# Fitting a minibinder to a cyclophilin-like domain

The surface in question belongs to a cyclophilin-like domain-containing protein from Propionibacteriales. It is built from strands, a short helical turn and neighbouring loops, and it mixes aromatic rings with charged and polar side chains.

The target sequence, which may be one domain of the protein: MTSRWTGRLRPTRHLTVAVPAILLAACAQGPAGTQPIATEESGSPVPATPTTLQPSTSQPSTEDGDPVTTIRITIDDQVLTAQLANNPTAEDLAAQLPLNLSIRDFNRLEKVAKLPRPLTMEGVPAGDDPQINDLGYYAPSGDLVFYYGDVGYFDGIVRIGRFSAQDMGLIERQPDGRQIRIERG

The starting design, a 68-residue helical minibinder: MELTYEEFYEEYYDDVVELAKEKGYDLSEEENENLIEAVYEFYQKAIEYGKNGADQLRYMVYLVLWEQ

This is the structural model for those sequences.
């Protein structure tokens, strides 16, 4: 739908009138949903530097027809590289390249860029727990995501690539609205 | 297991309003009504991918507000 919630008012007409009469809402306040915080915490105990998906040998001379295993991201004069995961969602991203996107920080854990069209979810898990330095896709919003913080498991996340810590650190420091260019590597 | 809009509203409206305030938005009542409608639409999309709706509420509210 439109990515702006600004207000598609629903015609909820006359029903709203009946609500105010009830102090009931007032009582719902009890618990202070204060912070039981706990939101949990499992920081992943294992620093996942992975088991790498370093399929490596991929310094190809990107001729047409070769599989895409890396992408390059240019920010100003700096070039960064991600290794793509071997899954259909990552391939679908590569099929759209090149792209020029604007990134913005979200929640001090990730940078986010809206994709021009959704990526396929065929053949990938329903959700995932991305690791720091991952490139991901969040299907419910259609966003490409650069994870520099630990966000935990969410249905709808697909892990589609990975940066070095140095390159992700450069992404993390970008201001809101920074334009990036993404190309096949 | 998917909540109807009325059930979602009843359960989460106060939380949605509070989350918007935490993010720095000072919304009118009409704007809060529009917000929870948008969050519900997003919830419906998210639940297609899994069942952790309540654990995703903060993320959904913040993302809906962020995309203005």
């Amino acid at each position: 739908m439109t990515s702006r919630w600004t207000g598609r008012l629903r015609p909820t007409r006359h029903l709203t009138v009946a609500v105010p009469a009830i102090l009931l809402a007032a009582c719902a306040q009890g618990p202070a949903g204060t912070q039981p915080i706990a939101t949990e915490e499992s920081g992943s105990p294992v620093p996942a530097t992975p088991t790498t998906l370093q399929p490596s040998t991929s310094q190809p001379s990107t001729e047409d027809g070769d599989p895409v295993t890396t992408i390059r991201i240019t920010i100003d004069d700096q070039v960064l590289t991600a290794q793509l995961a071997n899954n259909p969602t990552a391939e679908d991203l590569a099929a759209q390249l090149p792209l020029n996107l604007s990134i913005r920080d979200f929640n001090r854990l990730e940078k986010v860029a809206k994709l021009p069209r959704p990526l396929t979810m065929e053949g990938v898990p329903a959700g995932d727990d991305p690791q720091i330095n991952d490139l991901g896709y969040y299907a419910p919003s259609g966003d490409l995501v650069f994870y520099y913080g630990d966000v935990g498991y969410f249905d709808g996340i697909v892990r589609i690539g990975r940066f070095s810590a140095q390159d992700m650190g450069l992404i993390e420091r970008q201001p809101d609205g920074r334009q990036i260019r993404i190309e096949r590597g | 297991m998917e909540l109807t809009y009325e059930e979602f509203y009843e359960e989460y409206y106060d939380d949605v309003v509070e989350l918007a305030k935490e993010k720095g938005y000072d919304l009118s009542e009409e704007e809060n009504e529009n917000l929870i409608e948008a969050v519900y639409e997003f919830y419906q999309k998210a639940i297609e991918y899994g069942k952790n709706g309540a654990d995703q509420l903060r993320y959904m509210v913040y993302l809906v507000l962020w995309e203005q």

All structures and binding outcomes here are computational estimates, and none has been measured in an experiment. Each variant is made from the baseline, meaning the best design so far, and is compared with it. Mutations are always in the binder. The first baseline is the starting design, which cannot be placed on the target with any confidence.

1. Q: What do L35M and E41Y, both in helix 2, do to the starting design? A: Predicted binding is weaker. One mutation makes a hydrophobic side chain more flexible, and the other trades an acid for an aromatic ring. Neither design has a reliable position on the target, so contacts cannot explain the difference. Both mutations are dropped.

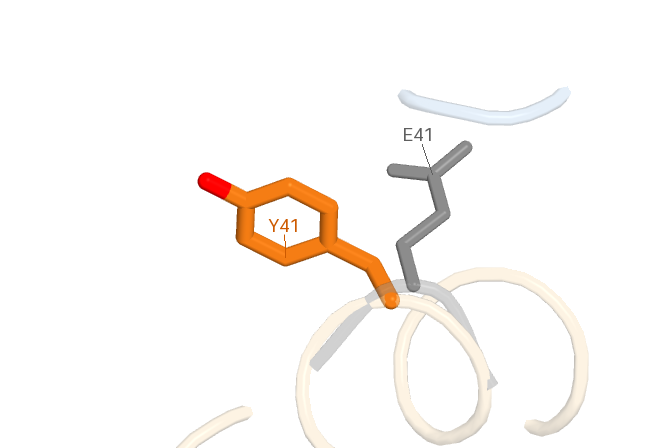
E41Y is shown with the old side chain in gray and the new one in orange; target residues are blue in the close-ups, though none is near enough to appear here. Dashes in these pictures mark polar contacts in a single prediction; the text goes by what most predictions agree on, which may be fewer bonds.

2. Q: How does the binder fare with E31L in helix 2 and V64P in helix 3? A: The pair is expected to reduce affinity, and the binding mode stays unresolved. Proline lacks the backbone hydrogen that a helix uses for hydrogen bonding, so it may disturb helix 3, but its effect cannot be separated from that of E31L. The baseline stands.

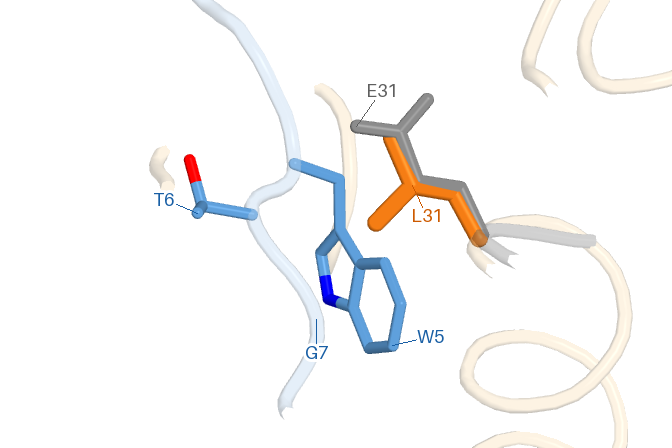
E31L is shown with target residues Trp5, Thr6 and Gly7.

3. Q: What about A38E in helix 2 together with W66M in helix 3? A: This variant is predicted to destabilize the complex and is set aside. It adds a negative charge and replaces a broad aromatic ring with a slender chain. There are no trustworthy contacts, before or after, to show which change matters.

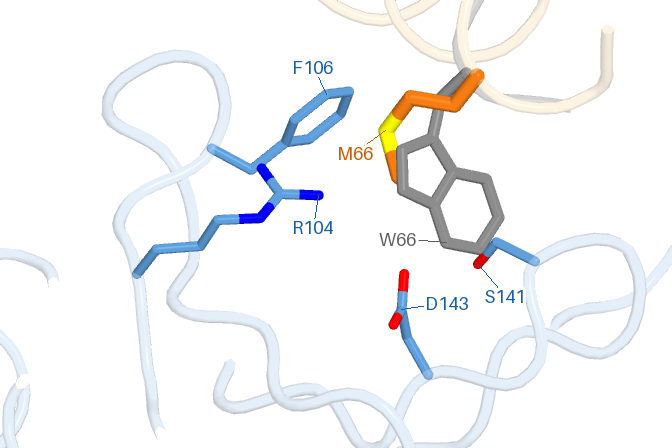
W66M is shown with target residues Arg104, Phe106, Ser141 and Asp143.

4. Q: What follows from K23L in helix 1 and L65F in helix 3? A: Binding is predicted to be weaker, so the starting design remains the baseline. Losing a charge and adding hydrophobic bulk leaves the binder without a definite place on the target, and the cause of the decline is unclear.

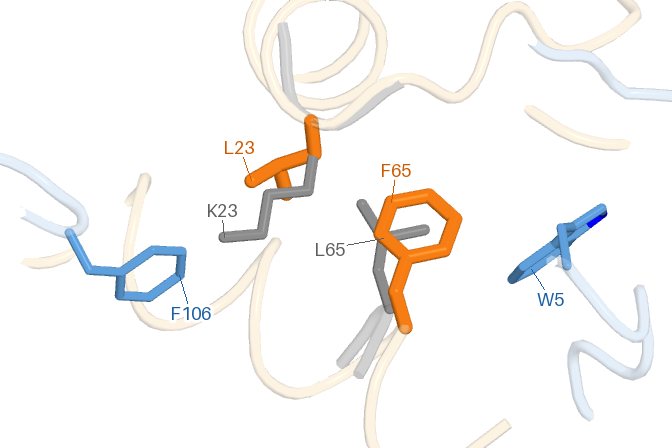
L65F and K23L are shown with target residues Trp5 and Phe106.

5. Q: What does L63K, in helix 3, do on its own? A: The modelled interface improves greatly, and the binder now takes up a well-defined position. Its Lys63 lies against the target's Phe106, donates a hydrogen bond to Ser141 and forms a salt bridge with Asp143. Lysine probably suits this spot because its carbon chain can cover an aromatic ring while its charged tip reaches polar partners. Leucine could offer only the nonpolar part. L63K enters the baseline.

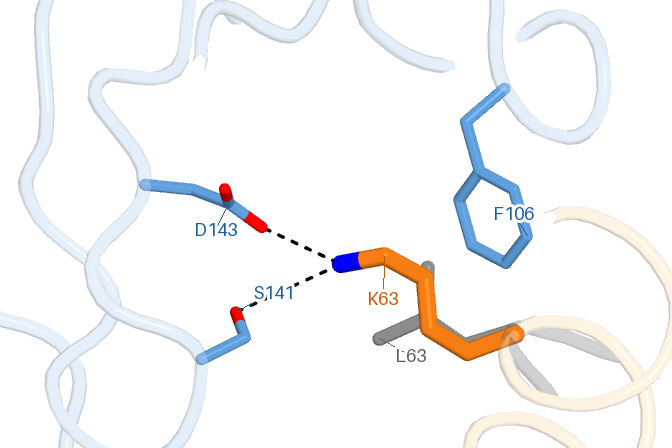
L63K is shown with target residues Phe106, Ser141 and Asp143.

6. Q: How does this baseline respond to D26S in a loop and F42R in helix 2? A: Predicted binding is much weaker, and the binder's placement becomes uncertain. In the baseline, binder Asp26 has no lasting contact with the target, whereas Phe42 rests on the target's Tyr138 and Pro140. Putting a charged arginine against those rings is the likelier problem, although the two mutations are not tested separately. Neither is kept.

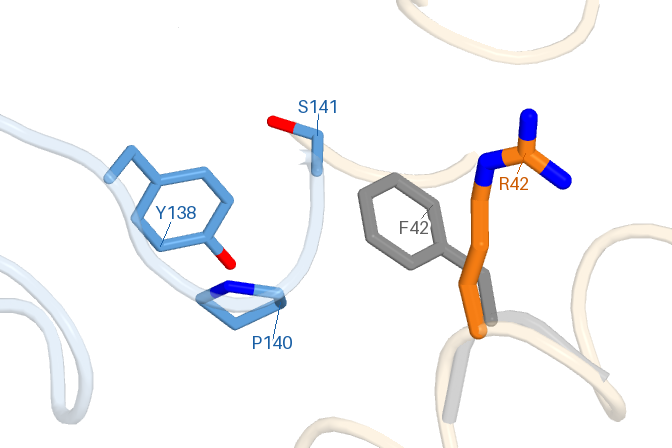
F42R is shown with target residues Tyr138, Pro140 and Ser141.

7. Q: What comes of Q44E in helix 2 and K51P in the loop that follows it? A: Together they are expected to enhance affinity. Binder position 44 has no consistent target partner before or after. Lys51 has a hydrogen bond from its backbone to the target's Asp155, while Pro51 only grazes that residue. The binder also shifts, bringing its Phe42 against target Ser141 and its Ala46 against target Pro140, while its Tyr62 leaves target Asn107. Proline may stiffen the loop in a way that seats helix 2 better, but neither mutation can be credited alone. Both are carried forward.

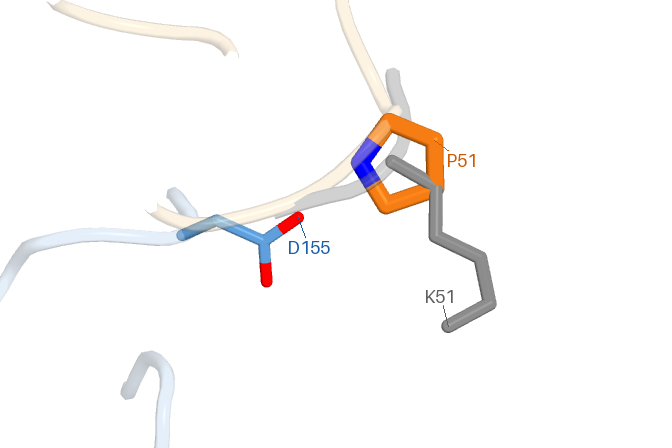
K51P is shown with target residue Asp155.

8. Q: What happens with N52L in the same loop and E67R in helix 3? A: The modelled interface deteriorates sharply. Binder Asn52 brushes the target's Tyr153, Phe154 and Asp155, and leucine retains only the light contact with Asp155. Binder Glu67 sits near the similarly charged target Asp143, but arginine meets a like charge of its own in target Lys114. The binder moves, and gains a hydrogen bond from Arg67 to the backbone of target Ser141 and a salt bridge from Lys63 to target Glu110. These gains apparently fail to offset the reduced loop contact or the new repulsion. The baseline is unchanged.

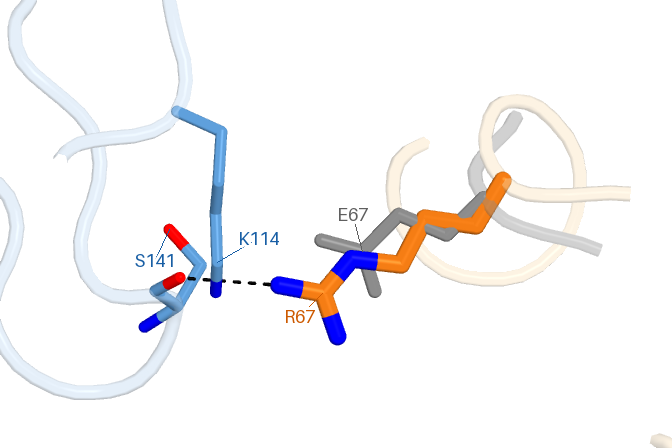
E67R is shown with target residues Lys114 and Ser141.

9. Q: What is the effect of Y49I in helix 2 with W66D in helix 3? A: They are predicted to destabilize the complex severely, and no clear binding mode remains. In the baseline, binder Tyr49 nestles among the target's Met121, Ala139, Pro140, Asp155 and Gly156. Binder Trp66 covers target Arg104, Asp105, Phe106 and Val112, with hydrogen bonds to Arg104 and the backbone of Asp105. Each mutation removes a large ring from a broad patch, so either could account for the loss. Both are discarded.

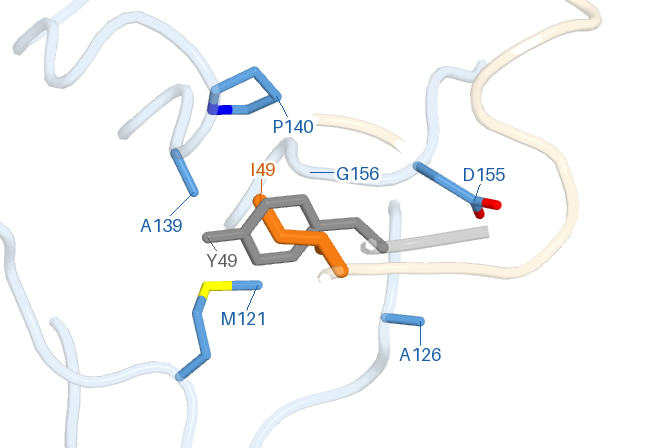
Y49I is shown with target residues Met121, Ala126, Ala139, Pro140, Asp155 and Gly156.

10. Q: And Y49K by itself? A: Predicted binding is far weaker, with the binder no longer reliably placed. This time the result belongs to position 49 alone. The target patch around Met121, Ala139 and Pro140 is largely nonpolar, and it seems to prefer a flat ring to a flexible, charged chain, even with the acidic Asp155 nearby. The binder keeps Tyr49.

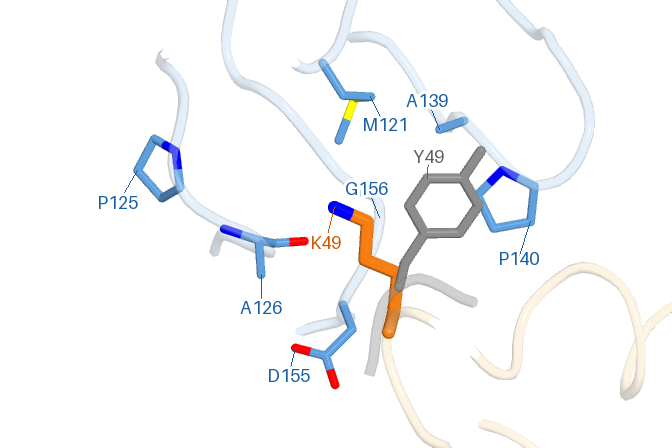
Y49K is shown with target residues including Met121, Ala139, Pro140 and Asp155.

11. Q: How do G50L, in the loop after helix 2, and E67M, in helix 3, affect the design? A: They are expected to reduce affinity greatly, and the binding geometry becomes uncertain. Methionine removes the charge that binder Glu67 holds near target Asp143, which might seem helpful. Binder Gly50 only skims target Asp155, but glycine allows backbone angles that leucine finds difficult, so the turn may depend on it. That remains an inference, and the baseline stays.

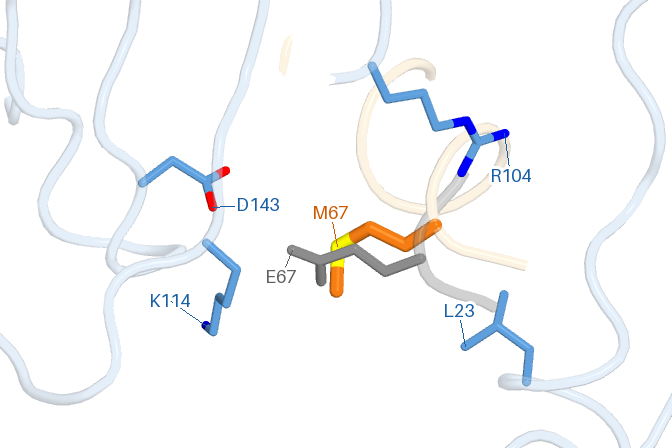
E67M is shown with target residues Leu23, Arg104, Lys114 and Asp143.

12. Q: What about L27F in the loop before helix 2, plus E30L within that helix? A: The modelled interface deteriorates markedly, to the point that the binder has no dependable position. Neither Leu27 nor Glu30 of the binder is in regular contact with the target, so the contacts do not explain this result. An effect on the binder's own fold is possible. The variant is dropped.

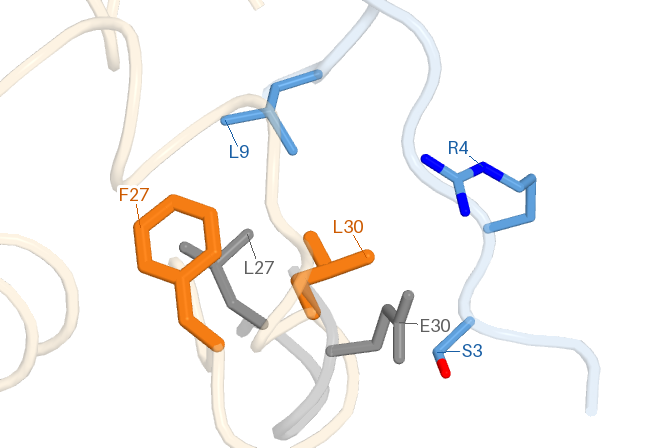
E30L and L27F are shown with target residues Ser3, Arg4 and Leu9.

13. Q: What do K63L and L65V, both in helix 3, bring? A: Binding is predicted to be much weaker, and the defined arrangement is lost. Binder Leu65 has only a glancing contact with target Leu9, whereas Lys63 lies along target Phe106 and pairs with Asp143. L65V may contribute, but variant 5 isolates the opposite swap at position 63, which makes the missing lysine the likelier cause. Neither mutation is retained.

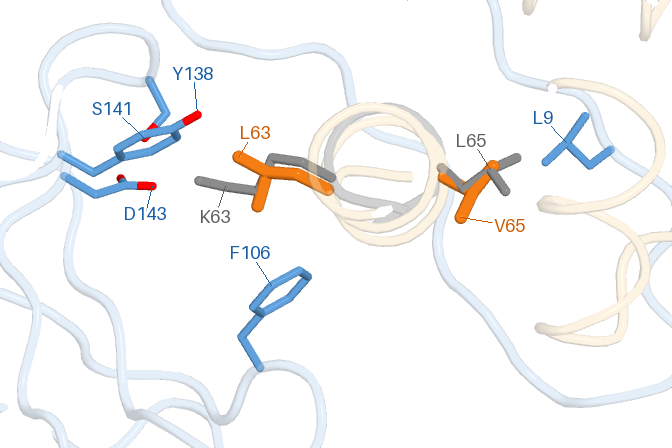
K63L and L65V are shown with target residues Leu9, Phe106, Tyr138, Ser141 and Asp143.

14. Q: How does the binder take A46G in helix 2 and E67P in helix 3? A: The combination is predicted to destabilize the complex greatly, leaving its geometry in doubt. Glycine removes the methyl group that binder Ala46 sets against target Pro140, and proline removes the binder's acid near target Asp143. Both replacements also tend to weaken helices, so lost packing, a looser backbone or both may be responsible. The baseline holds.

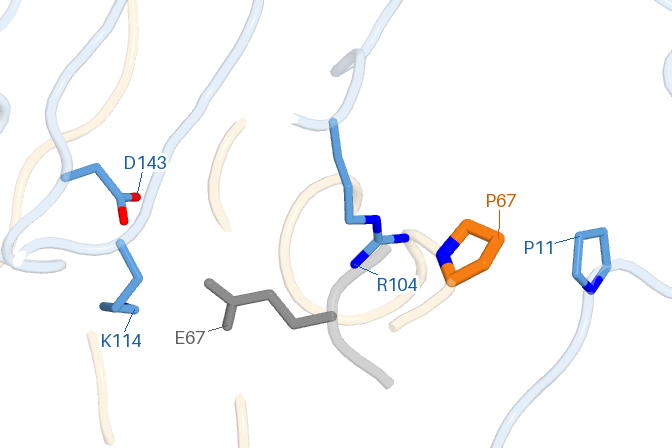
E67P is shown with target residues Pro11, Arg104, Lys114 and Asp143.

15. Q: What results from A38E and A46V, both in helix 2? A: Predicted binding is stronger. Binder position 38 has no persistent target contact as either alanine or glutamate. Val46, like the alanine before it, presses on target Pro140, and the binder shifts so that its Asn52 gains a hydrogen bond to target Asp155. Valine's extra bulk may fit the proline ring more snugly. Still, neither mutation is isolated, and A38E's earlier appearance in variant 3 involves a different partner and baseline. Both join the baseline.

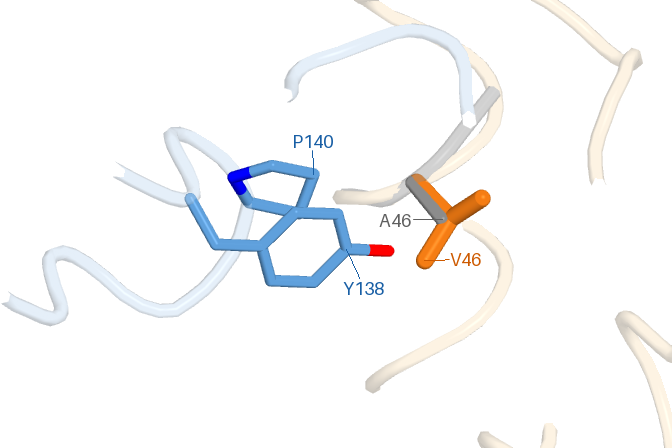
A46V is shown with target residues Tyr138 and Pro140.

16. Q: What happens with N52H in the loop and Y59V in helix 3? A: A large reduction in affinity is expected, and the binder cannot be placed with confidence. In the baseline, its Asn52 sits against target Tyr153 and Asp155, hydrogen bonding to the latter through both backbone and side chain. Its Tyr59 meets the target's aromatic cluster of Phe106, Tyr138 and Phe154. Histidine may not reproduce asparagine's geometry, and valine is probably too short to span the cluster, though their shares of the loss are unknown. Neither is kept.

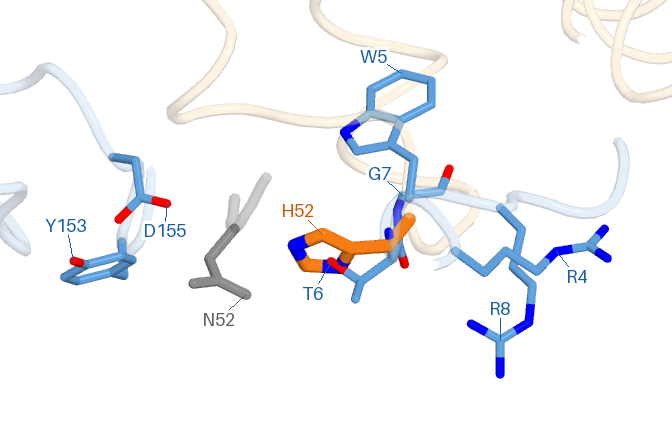
N52H is shown with target residues including Trp5, Arg8, Tyr153 and Asp155.

The best design overall is variant 15, which carries A38E, Q44E, A46V, K51P and L63K. Its interface is modelled with confidence, and its predicted binding is far stronger than that of the starting design.

Its sequence: MELTYEEFYEEYYDDVVELAKEKGYDLSEEENENLIEEVYEFYEKVIEYGPNGADQLRYMVYKVLWEQ

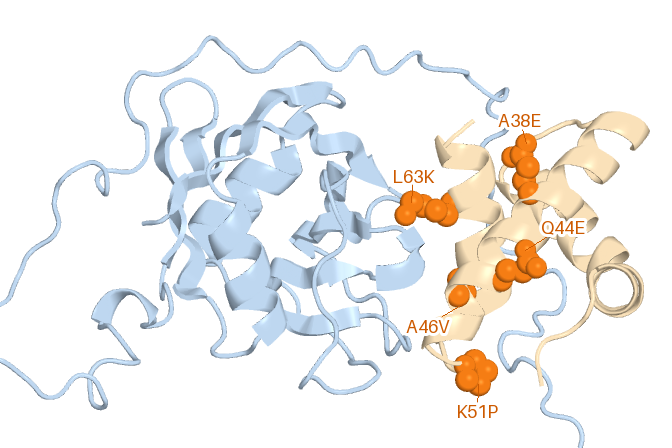
The whole final complex is shown with the target in pale blue, the binder in pale orange and the side chains that differ from the start as orange spheres.

So what does this target want from a binder? The predictions favor lysine at binder position 63, where it can lie on target Phe106 and reach Ser141 and Asp143, and tyrosine at position 49, against target Met121, Ala139 and Pro140. These preferences have the firmest support, because each is tested by a single mutation.

Paired mutations and the final model suggest the rest. The predictions favor large aromatics in helix 3, with binder Tyr59 on the target's aromatic cluster and binder Trp66 across target Arg104 to Phe106. They favor nonpolar side chains, the binder's Phe42 and Val46, around target Pro140, and a small hydrogen-bonding residue, the binder's Asn52, beside target Asp155. In the final model, binder Lys23 and Tyr62 also meet target Asn107, binder Ala54 and Gln56 lie against target Phe154, and Ala54 pairs backbone to backbone with target Tyr153.

The predictions argue against shrinking the binder's aromatics at positions 42, 49, 59 and 66 or swapping them for charged residues. They also disfavor the variants that put proline or glycine into a helix, or bulkier residues at binder Gly50 and Asn52. Binder Glu67 still sits near the target's acidic Asp143, but every variant that replaces it carries a second mutation and is predicted to bind far more weakly, so the value of removing that charge remains open.